Designing a minibinder against Hypoxic response protein 1

The site on Hypoxic response protein 1, from Archaea, posed a problem of mixed chemistry. Its largely helical surface set arginines and glutamates among nonpolar side chains. Covering nonpolar groups is generally favorable, but taking water away from a charge is costly unless the binder offers something in return.

Target sequence: MQSVKISEVMTKKVLTVDPATSLGETARKMYENRIGCLVVVEENRCVGIITERDFVRLFYQRIDPDSRVGEYMTKPAVTVSEDASVNEARNIMETHSIRHLPVVDRRGSLVGVVSIRDIFERVITLI

Starting minibinder, 81 residues: MKLTKEERFELMKKAGKGDFIAMIELQDELDNMLVEFANDPKKLKKILKIFKQIDKVKDEPTEKKIKKLEKLIKELAKALD

This is the structural model for those sequences.
Amino acid sequence: MQSVKISEVMTKKVLTVDPATSLGETARKMYENRIGCLVVVEENRCVGIITERDFVRLFYQRIDPDSRVGEYMTKPAVTVSEDASVNEARNIMETHSIRHLPVVDRRGSLVGVVSIRDIFERVITLI
Amino acid sequence: MKLTKEERFELMKKAGKGDFIAMIELQDELDNMLVEFANDPKKLKKILKIFKQIDKVKDEPTEKKIKKLEKLIKELAKALD
Repeated sequence: MQSVKISEVMTKKVLTVDPATSLGETARKMYENRIGCLVVVEENRCVGIITERDFVRLFYQRIDPDSRVGEYMTKPAVTVSEDASVNEARNIMETHSIRHLPVVDRRGSLVGVVSIRDIFERVITLI
Repeated sequence: MKLTKEERFELMKKAGKGDFIAMIELQDELDNMLVEFANDPKKLKKILKIFKQIDKVKDEPTEKKIKKLEKLIKELAKALD
């Protein structure tokens, strides 16, 4: 587990939205693509993240679905380098109480996303 | 947030009946289960397989979804023993 790099387990085809995208459109994109997490990008850089869990809160708070995702996303985005180990990513997730990490290259550009579930699923396959 | 055994059981009961919020909270509880059983690969594999099946049924029509969810929640409860 510790020797496995995040680039080996991450999801490379990351669905994204920009901060001006509405919450309603963001939710539609998550639902239609069967994903629990969307990375919010601005000029190819990760600026935030929003999850299905966030939408439970937004629904309870009766937030207008025409509101912009940039106003309600988790920010600043906590990210991890593509060269980092899976254990480094797990430590970041535990420290920040988060379940999804955008993965960036050395220039800070988004190259993937990883979840704690992805890490365990990939590790089990390798055993 | 870590749930007690009683809270987890009640969450699983609600999810098995198709409760939308309980289904979302159960997905969060999966992450706690993965950490809890990190050193038990057989149990992890079974739990992950059950959750993949739960993911497949969450988009189905209500009656078929509930029947399958109840079965999968029962299997999950057995896997957690």

All structures and binding outcomes here came from computed models of the interface, and none was measured. A script chose the mutations, all in the binder, and each candidate was built on the running best and compared with it.

Candidate 1. The predicted outcome of V35->L was no real change in binding. This mutation in helix 2 lengthened a nonpolar side chain by one carbon. Neither the starting design nor the variant could be placed reliably on the target, so contacts offered no explanation. The starting design remained the running best.

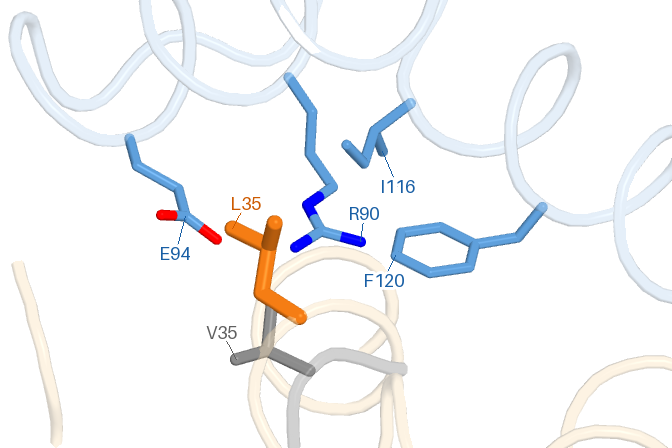
V35->L is shown with target R90, E94, I116 and F120, with the old side chain gray, the new one orange and target residues blue. In every panel, a dashed line is a polar contact in that particular model; the text goes by what most predictions agree on, which may be fewer bonds.

Candidate 2. For F51->M + K52->M, the computed call was that binding stayed flat. These helix 3 mutations replaced an aromatic ring and a positive charge with flexible, nonpolar methionines. The original residues had no dependable placement, whereas binder M51 lay against target R117 and binder M52 grazed target E121. Those contacts brought no evident advantage, and the pair was dropped.

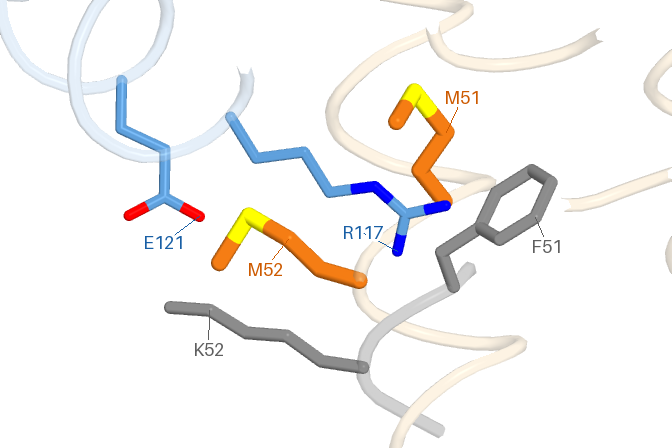
F51->M + K52->M is shown with target R117 and E121.

Candidate 3. What I21->V + E25->Q produced in the model was essentially unaltered binding. The pair shortened a nonpolar side chain and removed a negative charge from helix 2. The binder's position was uncertain before and after, and neither mutation was kept.

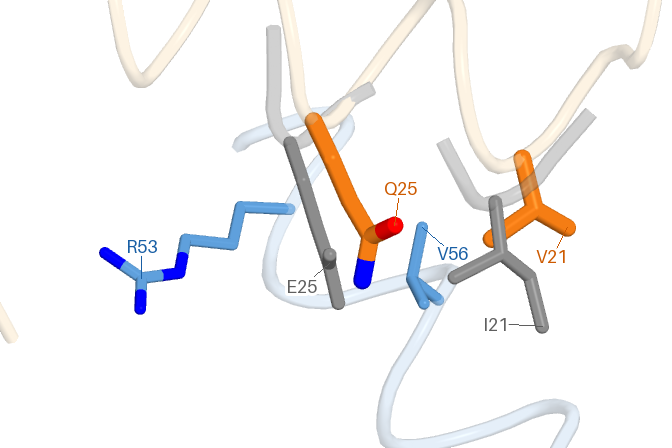
I21->V + E25->Q is shown with target R53 and V56.

Candidate 4. Mutated by Q27->D, the binder was expected to bind the target about as strongly as before. A neutral amide in helix 2 became a shorter, negatively charged side chain. No trustworthy arrangement of the complex emerged, and the starting design stayed in place.

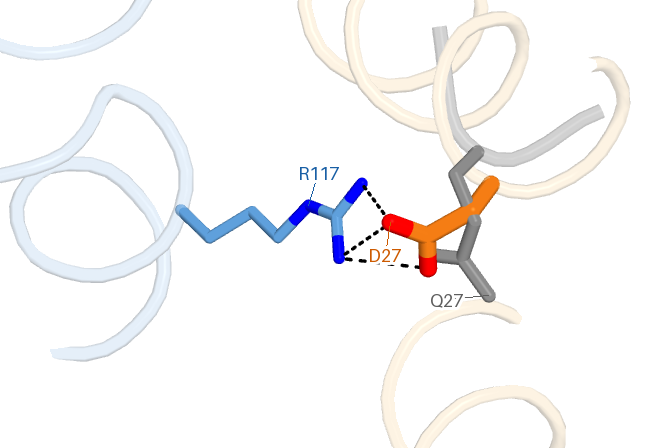
Q27->D is shown with target R117.

Candidate 5. Once E25->Q + L34->M was introduced, the binder was predicted to bind more loosely. Helix 2 lost a charge and exchanged a branched side chain for a more flexible one. E25->Q had also appeared in the neutral candidate 3, which cast suspicion on L34->M, but neither mutation was tested alone and there were no reliable contacts to consult. Both were discarded.

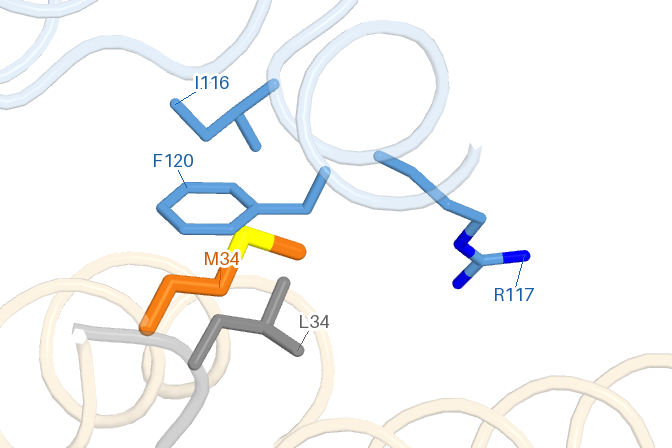
L34->M is shown with target I116, R117 and F120.

Candidate 6. The modelled outcome of L34->Q was a loss of binding, and the mutation was dropped. The complex again lacked a settled geometry. Both candidates that replaced this helix 2 leucine had fared worse, suggesting that its branched, nonpolar shape mattered to the fold or to the interface.

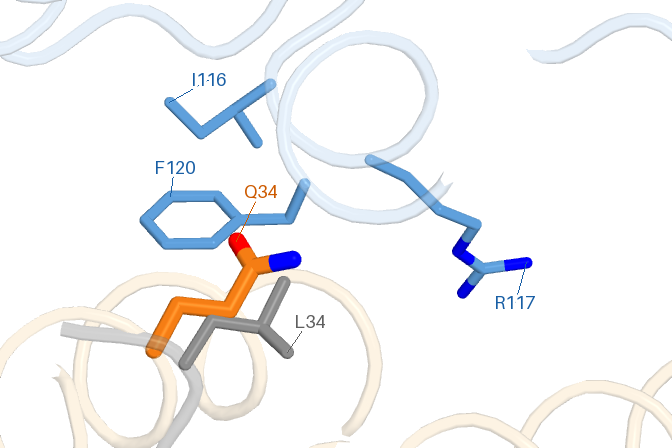
L34->Q is shown with target I116, R117 and F120.

Candidate 7. The call for I24->M + L44->K was that predicted binding went down. Methionine replaced isoleucine in helix 2, and a charge replaced leucine in helix 3. Either could have disturbed nonpolar packing, but the binder's placement was too uncertain to tell. Neither was carried forward.

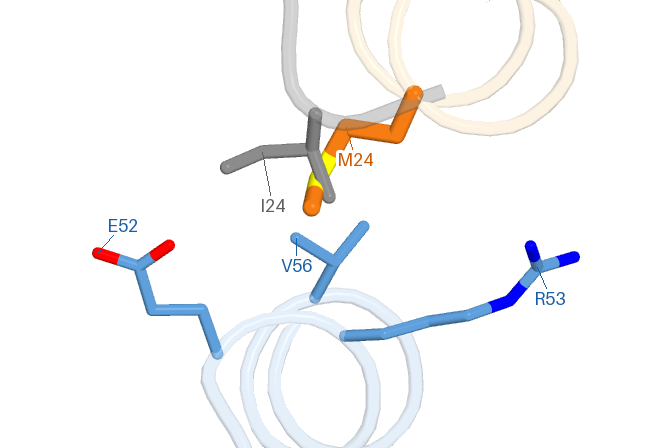
I24->M is shown with target E52, R53 and V56.

Candidate 8. What E25->R + K45->A produced was weaker computed binding. One mutation reversed a charge in helix 2, and the other cut a long, positive side chain in helix 3 down to a methyl group. No dependable contacts explained the decline, and the starting design remained the running best.

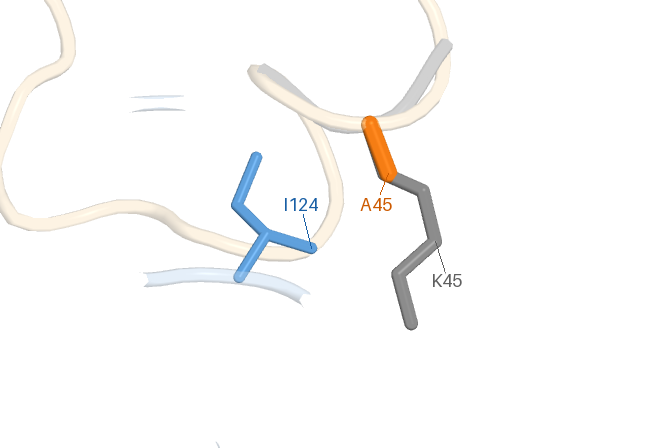
K45->A is shown with target I124.

Candidate 9. With K52->R, the binder was expected to bind the target more strongly. Where the lysine design had no reliable placement, binder R52 in helix 3 formed a salt bridge with target E121. Both side chains are positive, so the gain plausibly came from arginine's longer reach and its flat guanidinium group, which pairs well with a carboxylate. This candidate became the running best.

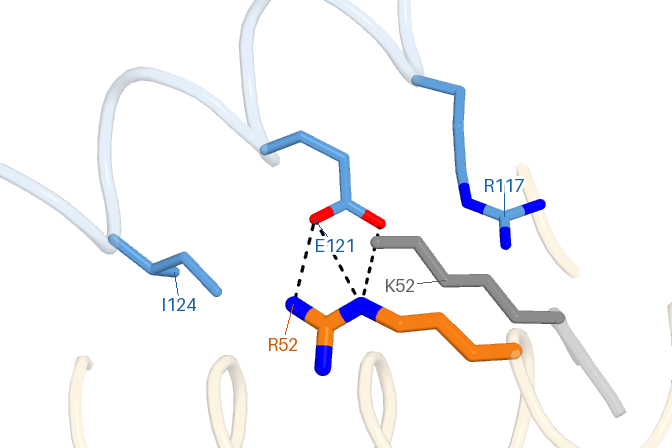
K52->R is shown with target R117, E121 and I124.

Candidate 10. Once N32->D + F51->M was introduced, the binder was predicted to bind more tightly. In helix 2, the hydrogen bond from binder N32 to target R99 became a salt bridge from D32, while neighboring binder D31 lost its own bridge to that arginine. In helix 3, binder F51 had only brushed target R117, whereas M51 rested against it, perhaps because a flexible chain fitted better alongside arginine. Neither mutation could be credited separately, and both entered the running best.

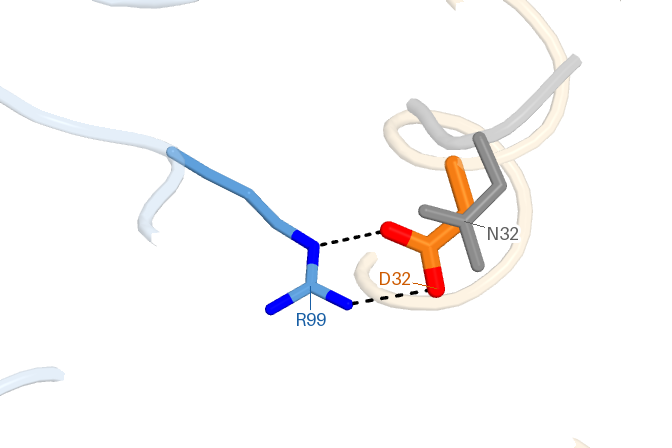
N32->D is shown with target R99.

Candidate 11. The predicted outcome of D28->W + K45->R was a gain in binding. Binder D28 in helix 2 had lain against target R53 and R99, with a salt bridge to the former and a backbone hydrogen bond to the latter. Tryptophan gave up those polar links but stayed against target R53, and an aromatic face is generally a good partner for arginine. In helix 3, binder R45 preserved the lysine's packing with target I124 and added a hydrogen bond to the backbone of target I127. Either change might have driven the gain, and both were kept.

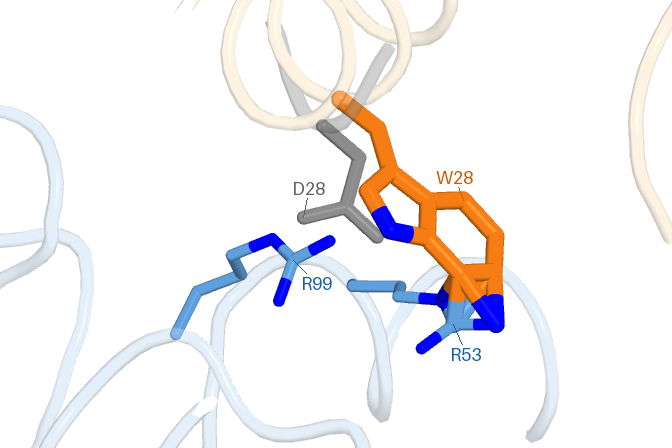
D28->W is shown with target R53 and R99.

Candidate 12. For D31->P, the computed call was that binding fell sharply. Proline touched target R99 and I116 as aspartate had, but its neighbors' contacts shifted. Binder L34 lost target R117, and binder V35 exchanged target E94 and I116 for F120. Binder W28 gained packing with target T51 and a backbone hydrogen bond to target R99. Proline lacks the amide hydrogen that a helix relies on, so distortion of helix 2 was a likely cause. The mutation was rejected.

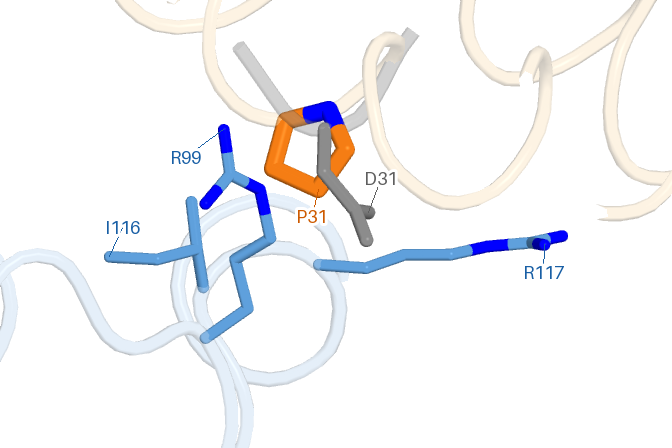
D31->P is shown with target R99, I116 and R117.

Candidate 13. What L76->F produced was tighter predicted binding. Neither side chain at this helix 4 position touched the target consistently, so contacts did not explain the result. The larger ring may have improved the binder's internal packing. The mutation joined the running best.

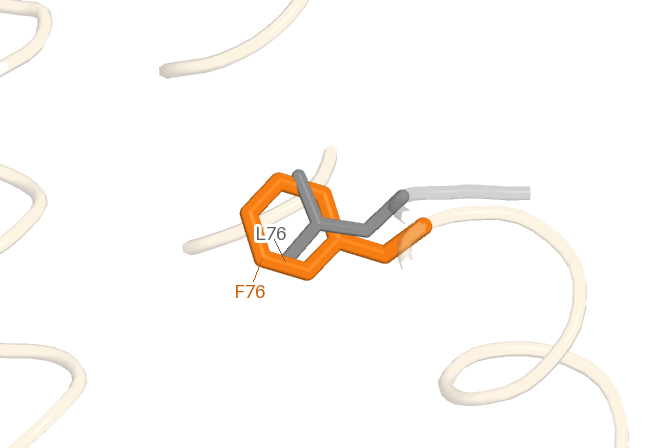
L76->F is shown, with no target residue close enough to be drawn.

Candidate 14. Mutated by I21->M + R52->Y, the binder was expected to bind far less strongly. Binder I21 in helix 2 had skimmed target V56, F59 and Y60, while M21 made no lasting contact. Binder Y52 lost the salt bridge to target E121 and only grazed target R117. Binder I24 also lost its packing with target E52 and V56. With both helices affected, the damage could not be assigned to one mutation, and both were dropped.

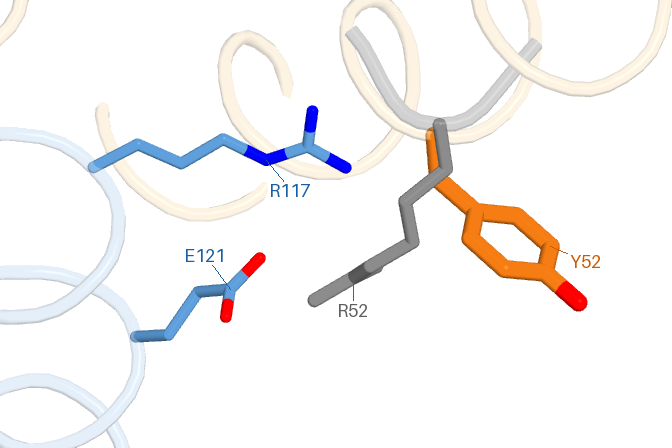
R52->Y is shown with target R117 and E121.

Candidate 15. Once R52->D was introduced, the binder was predicted to bind about as before. The salt bridge to target E121 gave way to one with target R117, although the aspartate sat near the like charge of E121. Binder R45 also lost its hydrogen bond to the backbone of target I127. The new pairing apparently offset these costs, suggesting that this position could serve either of the nearby target charges. The running best retained R52.

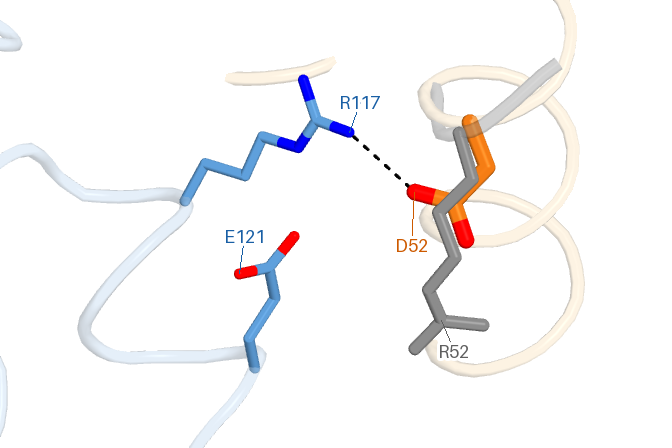
R52->D is shown with target R117 and E121.

Candidate 16. The modelled outcome of I24->K was a loss of binding. Binder I24 in helix 2 had nestled against target E52 and V56, whereas lysine formed a salt bridge with E52. Binder K58 lost its bridge to that same glutamate, so the target had merely changed partners. Binder W28 gained packing with target E52 and binder D32 gained a bridge to target R53, but these seemingly did not repay the lost nonpolar contact. The mutation was not kept.

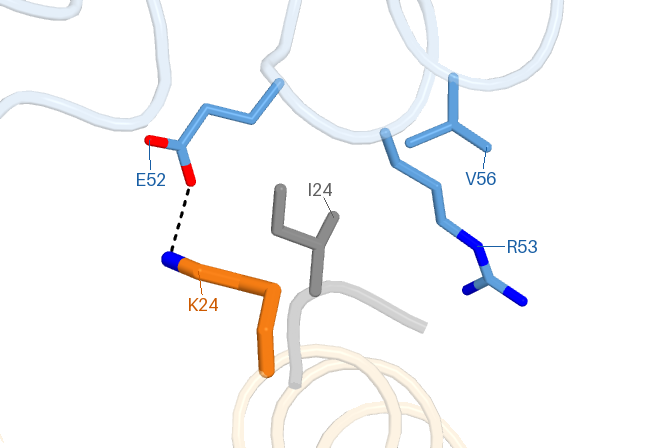
I24->K is shown with target E52, R53 and V56.

The best design overall was candidate 13, carrying D28->W + N32->D + K45->R + F51->M + K52->R + L76->F. Its predicted binding was far better than that of the starting design, and its interface was modelled with confidence.

Final sequence: MKLTKEERFELMKKAGKGDFIAMIELQWELDDMLVEFANDPKKLRKILKIMRQIDKVKDEPTEKKIKKLEKLIKEFAKALD

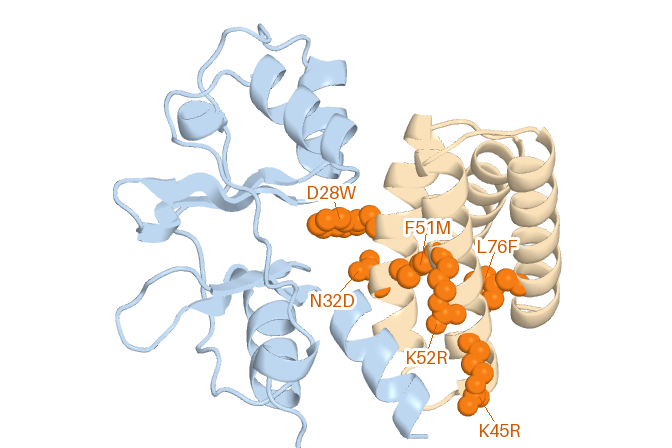
The whole final complex is shown with the target pale blue, the binder pale orange and side chains that differ from the start as orange spheres.

The predictions favored an interface carried by binder helices 2 and 3, with nonpolar side chains over the target's hydrophobic residues. Binder L34, V35, A38, P41, L44 and L48 together covered target I116, F120, I124 and I127, while binder I24 met target V56. The target's arginines also served as packing surfaces: R53 and R99 for the ring of binder W28, R99 for binder D31, and R117 for the flexible binder M51.

For the charged positions, the models favored complementary partners. Acidic binder D32, D55 and D59 paired with target R99, R117 and R34, respectively, and basic binder R52 and K58 paired with target E121 and E52. Aspartate served about as well as arginine at binder position 52, and the long binder R45 reached the backbone of target I127. Away from the interface, phenylalanine was preferred to leucine at binder position 76.

The predictions argued against proline at binder position 31, glutamine at 34 and lysine at 24. Tyrosine at 52 and lysine at 44 were also suspect, though each was tried only alongside another mutation. A new salt bridge did not guarantee better predicted binding, particularly when it displaced an existing bridge and sacrificed packing.